# Tuning a minibinder against RimM

The surface covered by this binder is a set of β-strands and adjoining loops, lined with aromatic, aliphatic and polar side chains. It belongs to the ribosome maturation factor RimM from Candidatus Portiera aleyrodidarum, possibly to just one domain of it. All structures and binding effects here were computed, and none was measured.

Target sequence: MGIITKTYGVKGWVKIYSYTTPICNIIDYSRLWILEIKGKNIYFKVKHIYLVNRFILVQLNGIKTREKAKAIIGSLIKLPNKILPKLPKGEYYWYQLEKLNVFNKEKKYIGKVNYIFVTGANDVLVVNNKKNSKEYLLPTSVINNVDIIKGIIIVN

Starting binder, 65 residues in three helices: ALTKEQQKEIIDKGIKEFEKEYKKLKDDPFYKEIKRFLEIAKEQANIEIYLAIVKSLVKILKDIL

Predicted complex (target, then binder):
Amino acid sequence: MGIITKTYGVKGWVKIYSYTTPICNIIDYSRLWILEIKGKNIYFKVKHIYLVNRFILVQLNGIKTREKAKAIIGSLIKLPNKILPKLPKGEYYWYQLEKLNVFNKEKKYIGKVNYIFVTGANDVLVVNNKKNSKEYLLPTSVINNVDIIKGIIIVN
Amino acid sequence: ALTKEQQKEIIDKGIKEFEKEYKKLKDDPFYKEIKRFLEIAKEQANIEIYLAIVKSLVKILKDIL
């Protein structure tokens, strides 16, 4: 589902390349990852994960130094279960929100979701309006309604 | 309650401090994305988005490096 490409900093963070389509699916599938290291499959719990555009940074439990992070570069990332749980009504995975059109409550068009800035604490929709070539940052807390079938997000 | 001009000024000052503190990382792709988001928050005059970025990503950049 992805590969660890390089270390980032000195505290065990790694940059990954996701093979999922869309890329953010790797975040939604599982927080328990399997790394193939020296021919062995080893389980790691994802401690922290950030997604900024296509830039994914991960800290795995037990990987807290650059030396340990270097030892896992080139490892293939496998997920133990590729089936996403069905969410309660009114909840959505981030991949479902990509490319949806965003309107405010007064039906004014804001733009289309380009990607989601995921920190785990304060997630933000990055919305692109092609007509004015502007990007808008909308916290997910302002989402009022999502209609996947119509492809619409309404914000407050 | 802060005006939009007051929010832009606060955000702009914070961006300048971010640039000074992380000057060595100006070519780093993660630094560039953080800066781009901070500039968008300034244009929106949205201090809540600015604070979210600072709290989460700028601190993580500091902790990673």
């Amino acid at each position: 589902m992805g590969i660890i490409t390089k270390t980032y900093g000195v505290k065990g963070w790694v940059k990954i390349y996701s093979y999922t389509t869309p890329i953010c699916n790797i975040i939604d599938y599982s927080r328990l990852w399997i790394l193939e290291i020296k021919g062995k499959n080893i389980y790691f719990k994802v401690k922290h994960i950030y997604l900024v555009n296509r830039f994914i940074l991960v800290q795995l439990n037990g990987i807290k130094t650059r030396e340990k992070a270097k030892a896992i570069i080139g490892s293939l990332i496998k997920l133990p279960n590729k089936i996403l749980p069905k969410l309660p009504k009114g909840e959505y995975y981030w991949y479902q929100l990509e490319k949806l059109n965003v309107f405010n409550k007064e039906k004014k068009y804001i733009g289309k979701v380009n990607y989601i800035f995921v920190t785990g604490a304060n997630d933000v929709l990055v919305v692109n309006n092609k007509k004015n070539s502007k990007e808008y940052l909308l916290p997910t807390s302002v989402i009022n309604n999502v209609d996947i079938i119509k492809g619409i997000i309404i914000v407050n | 309650a802060l005006t939009k001009e007051q929010q832009k000024e606060i955000i702009d000052k914070g961006i300048k401090e971010f640039e000074k503190e992380y000057k060595k990382l100006k070519d780093d792709p993660f630094y560039k994305e953080i800066k781009r988001f901070l500039e968008i928050a300034k244009e929106q005059a949205n201090i809540e988005i600015y604070l979210a970025i600072v709290k989460s990503l700028v601190k993580i950049l500091k902790d990673i490096l």

Each trial altered the running best and was compared with it. Changes always refer to binder residues.

## Trial 1: Q44K

Q44K, in helix 2, made predicted binding weaker. It replaced a neutral amide with a positive charge, but neither this variant nor the starting design could be placed reliably on the target, so no contact explained the loss.

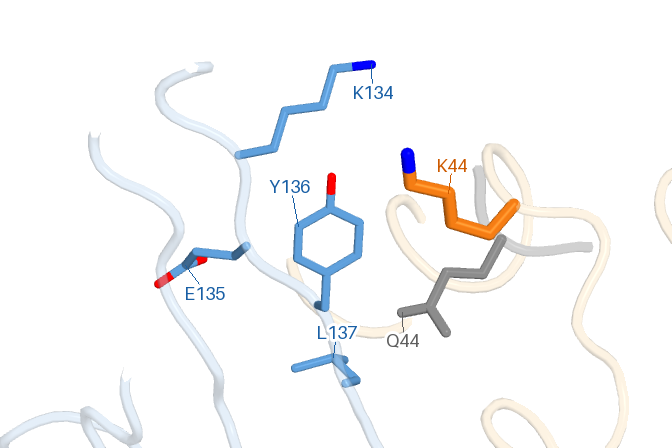
Q44K near target K134, E135, Y136 and L137, with the old side chain gray, the new one orange and target residues blue. Throughout, dashed lines are the polar contacts of just the one model drawn; the discussion ignores those that don't recur across predictions.

## Trial 2: K23P and I64L

K23P in a loop and I64L in helix 3 together left predicted binding about the same. The proline restricted the backbone and the leucine shifted a side-chain branch, but the binder's placement stayed uncertain. Neither was kept.

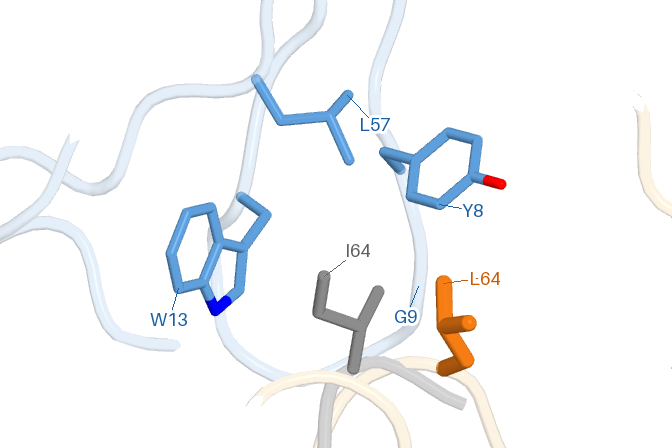
I64L near target Y8, G9, W13 and L57.

## Trial 3: E33D and R36L

The helix 2 pair E33D and R36L was disfavored by the calculation. One shortened an acid and the other removed a positive charge. Without a dependable model of the complex, the cause remained open.

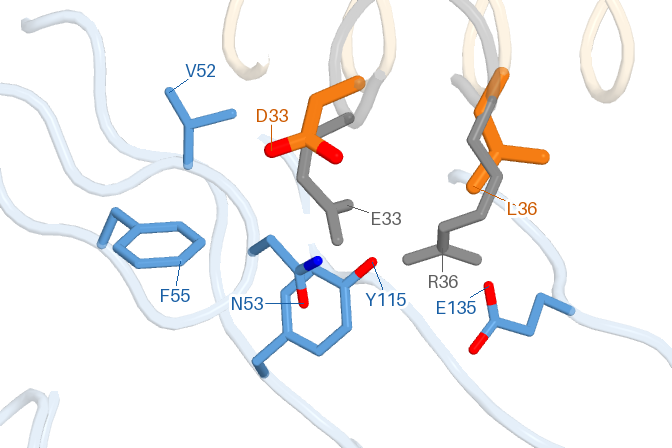
E33D and R36L near target V52, N53, Y115 and E135.

## Trial 4: K62E

K62E reversed a charge in helix 3 and made little predicted difference. The binder still had no settled position, and the lysine stayed.

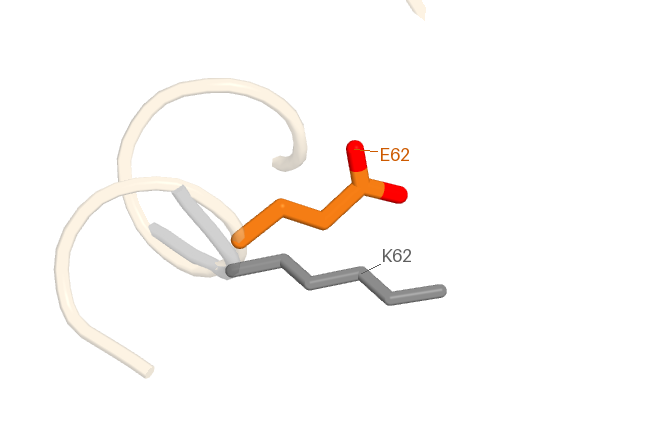
K62E, with no target residue close enough to draw.

## Trial 5: R36T

R36T, in helix 2, gave a predicted loss. Both variants lacking this arginine had now fared worse, suggesting that its length or charge was useful, though the models were too uncertain to identify a partner.

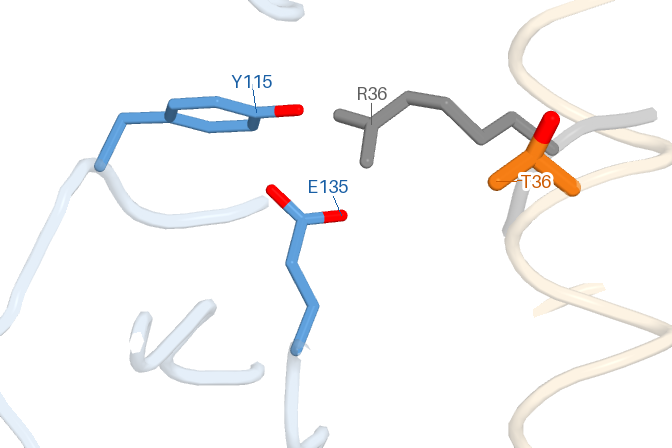
R36T near target Y115 and E135.

## Trial 6: S56G

With S56G in helix 3, predicted binding hardly moved. Removing the small hydroxyl side chain did not settle the binder onto the target, and the change was dropped.

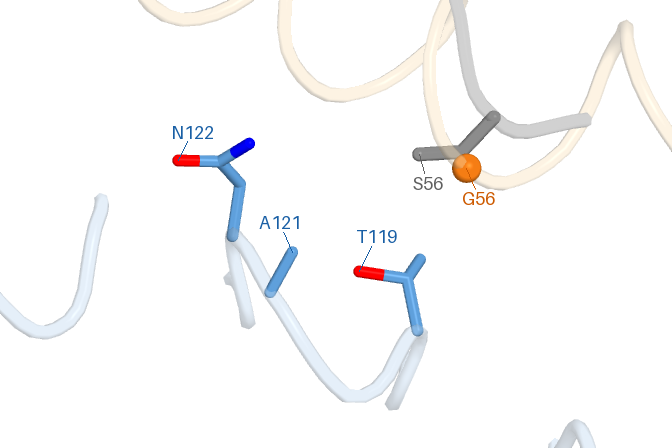
S56G near target T119, A121 and N122.

## Trial 7: I40V

I40V, in helix 2, was roughly neutral in the calculation. The side chain lost one carbon and the binding mode remained unresolved, so the starting design was still the running best.

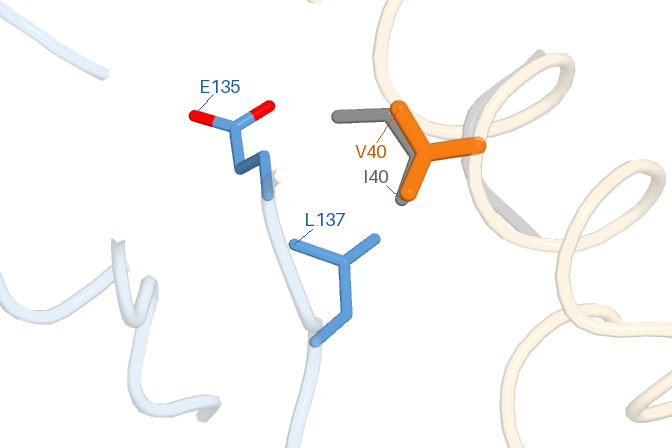
I40V near target E135 and L137.

## Trial 8: F30V and F37L

F30V and F37L, both in helix 2, made predicted binding stronger. For the first time, the binder took up a well-defined position. Its V30 lay against target Y8, V52, F55 and L57, while its L37 met target F117, V126 and L137.

Both patches are hydrophobic and already contain aromatic rings, so smaller aliphatic side chains may have fitted where phenylalanines could not. The credit belonged to the pair, which entered the running best.

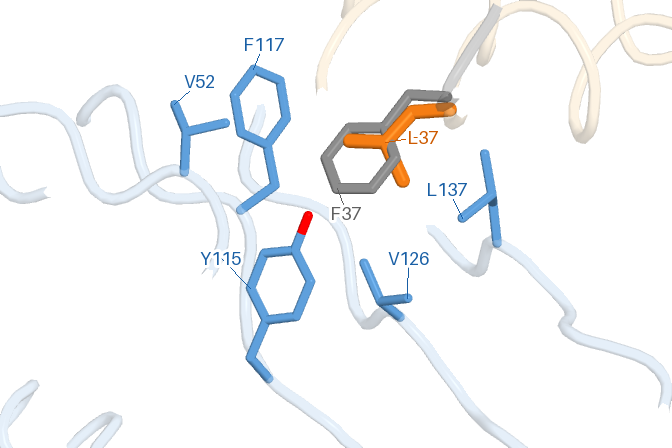
F37L among target V52, Y115, F117, V126 and L137.

## Trial 9: L37W and I40H

L37W with I40H, again in helix 2, produced a large predicted loss. Binder L37 had rested on target F117, V126 and L137, and binder I40 on target E135 and L137. After the changes, the complex could no longer be modelled reliably. Tryptophan may have been too bulky, or histidine too polar beside the target leucine.

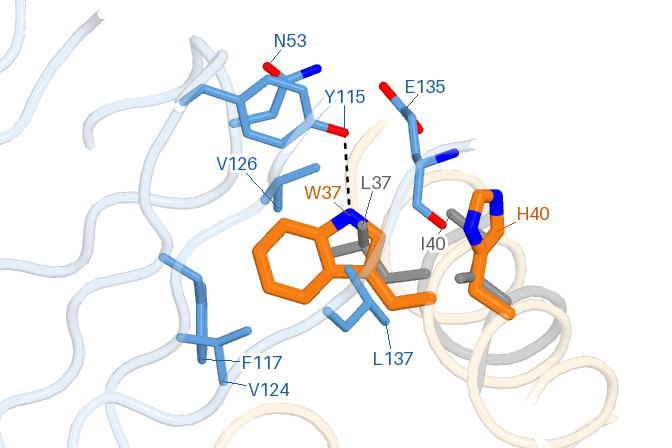
L37W and I40H near target F117, V126, E135 and L137.

## Trial 10: S56P and I64L

The helix 3 changes S56P and I64L brought a large predicted gain. Binder S56 had touched target F117 and T119, whereas the proline kept only T119. L64 covered target Y8 and G9, as the isoleucine had, and the binder's L57 gained a contact with target Y50.

Proline can bend a helix, so it may have reseated this segment against the target. However, neither change was tested alone, and I64L had appeared earlier only alongside K23P in a poorly placed binder. Both were carried forward.

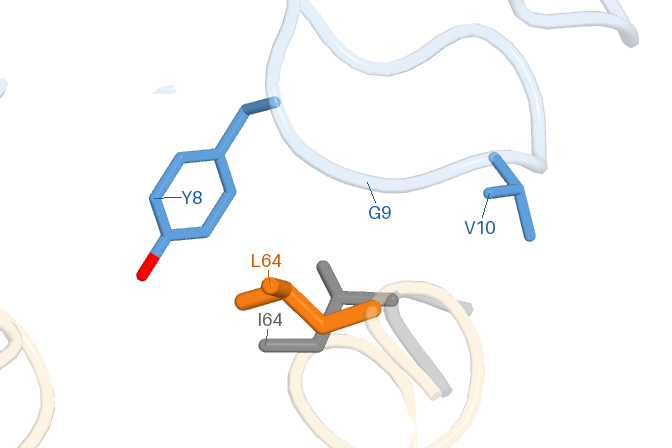
I64L beside target Y8, G9 and V10.

## Trial 11: Q44W and D63E

Predicted binding was much weaker with Q44W in helix 2 and D63E in helix 3. Binder Q44 had lain against target Y136 and L137 and hydrogen-bonded to the L137 backbone. Tryptophan instead touched target K134 and Y136 and bonded to the E135 backbone.

At binder position 63, glutamate preserved the packing and hydrogen bond with target W13, but lost the K11 contact and a backbone-to-backbone bond with V10. Binder L57 also left target Y50. Either larger side chain could have displaced the binder.

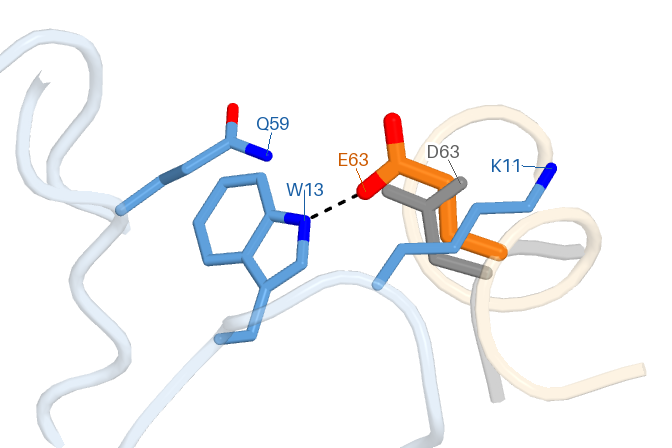
D63E near target K11, W13 and Q59.

## Trial 12: I49Y

I49Y, in helix 3, was strongly disfavored by the calculation. Tyrosine retained the isoleucine's contacts with target L137 and P139 and added L138. Binder I53 also reached target L137, but binder L57 lost target Y50. The larger ring probably shifted the helix, at a cost the added contacts did not repay.

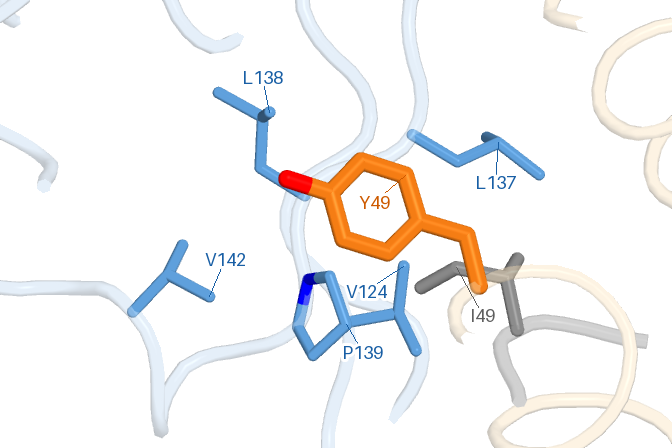
I49Y near target V124, L137, L138 and P139.

## Trial 13: Y22F

Y22F, in helix 1, gave a predicted gain and joined the running best. Neither residue touched the target consistently, so the contacts offered no explanation. Removing the hydroxyl may have improved packing within the binder.

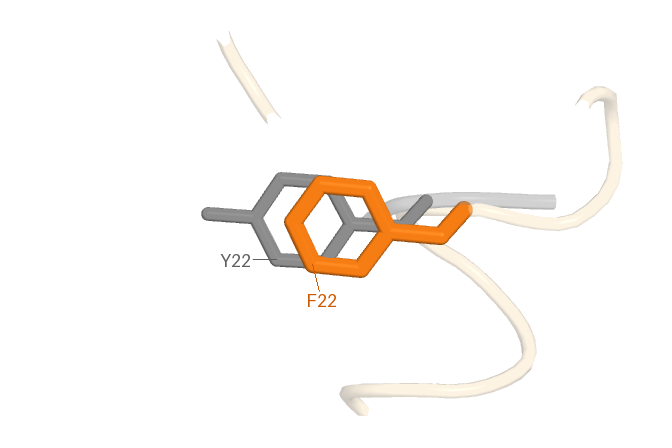
Y22F, with no target residue near enough to show.

## Trial 14: E17D

E17D, also in helix 1, left predicted binding essentially unchanged. That was consistent with a charge-preserving swap at a position with no lasting target contact. It was not kept.

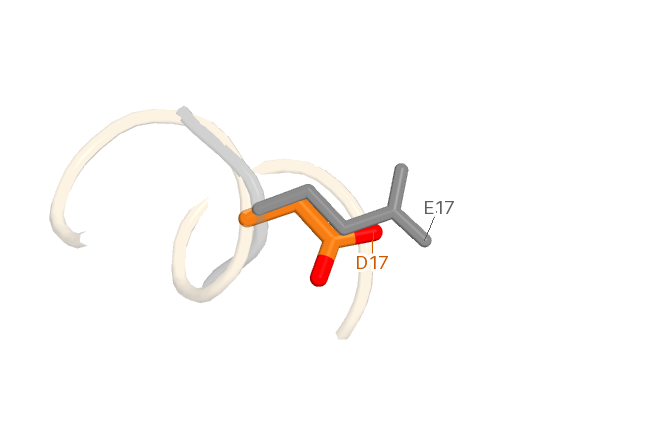
E17D, with no target residue within drawing range.

## Trial 15: D28I and E33Q

D28I in a loop and E33Q in helix 2 caused a large predicted loss. Binder D28 had both touched and hydrogen-bonded to target Y8. Binder E33 had lain against target V52, N53 and Y115, with a hydrogen bond to Y115. With both acids replaced, the binder lost its defined position. Carboxylates accept hydrogen bonds well from tyrosine hydroxyls, so these may have been anchors.

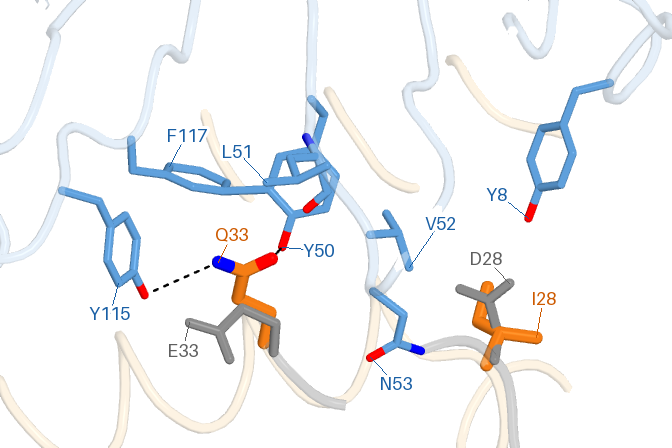
D28I and E33Q near target Y8, V52, N53 and Y115.

## Trial 16: D28N and E33N

D28N and E33N also made predicted binding much weaker. The contacts around target Y8 and Y115 again gave way to an uncertain placement, even though asparagine can form hydrogen bonds and closely matches aspartate in shape. This suggested that charge mattered at one or both positions, although E33N also shortened the side chain.

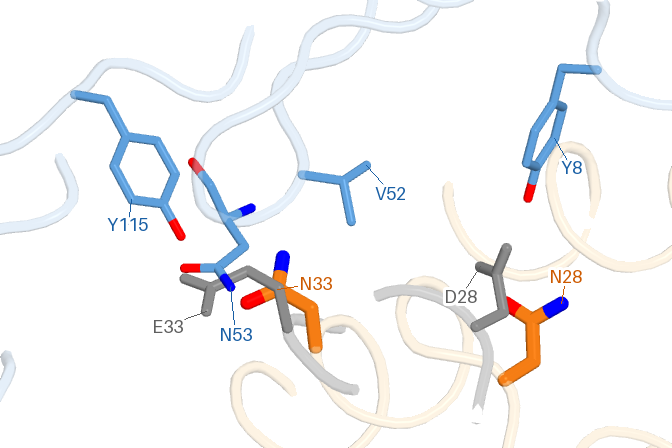
D28N and E33N near target Y8, V52, N53 and Y115.

## Trial 17: L37F and A52M

The calculation strongly disfavored L37F in helix 2 combined with A52M in helix 3. Phenylalanine kept the leucine's contacts with target F117 and V126 but lost L137. Binder A52 had only grazed target F117, N122 and V124, while M52 lay against N122 and P139 and made a backbone hydrogen bond to N122.

Elsewhere, binder E33 and R36 gained hydrogen bonds to target N53 and Y115, respectively, and binder D63 gained packing with target W13. Meanwhile, binder E33, I49 and P56 lost their respective packing against target Y115, V124 and Y50. Added bulk at either position probably rearranged the interface.

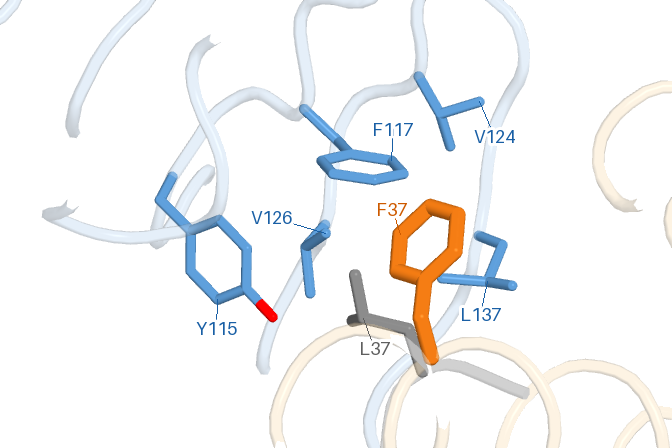
L37F near target Y115, F117, V124, V126 and L137.

## What the target wants from a binder

The best design came from trial 13 and carried Y22F, F30V, F37L, S56P and I64L. Its predicted binding was much stronger than the starting design's, and its interface was modelled with confidence.

Final binder: ALTKEQQKEIIDKGIKEFEKEFKKLKDDPVYKEIKRLLEIAKEQANIEIYLAIVKPLVKILKDLL

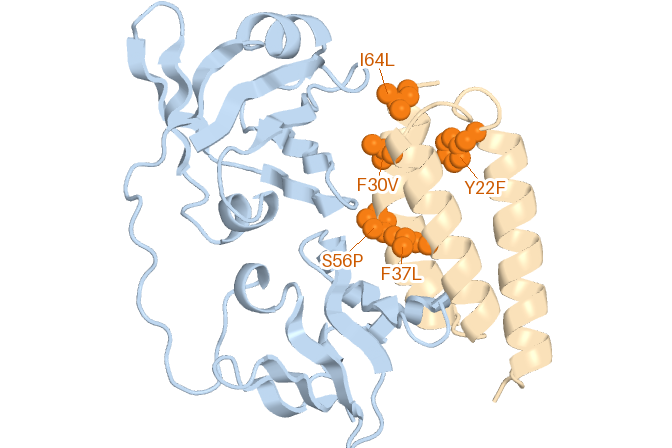
The final complex, with the target pale blue, the binder pale orange and side chains that differ from the start as orange spheres.

The predictions favor modest aliphatic side chains over the target's hydrophobic patches. On one side, binder V30, I60 and L64 gathered around target Y8, with P29 on target F55. On the other, binder L37, I40 and I49 shared target L137. Between them, binder I53 and L57 met target F117, while P56 and L57 reached target Y50. Away from the interface, phenylalanine was favored over tyrosine at binder position 22.

The models also favor keeping the polar contacts: acids at binder positions 28 and 33 for target Y8 and Y115, arginine at 36 for a salt bridge with target E135, and glutamine at 44 for the target L137 backbone. Binder D63 rested against target K11.

They argue against neutralizing both acids, replacing binder R36, or putting large rings at binder positions 37, 44 and 49. Of those rings, only I49Y was tested alone, and it showed that extra contacts could accompany much weaker predicted binding.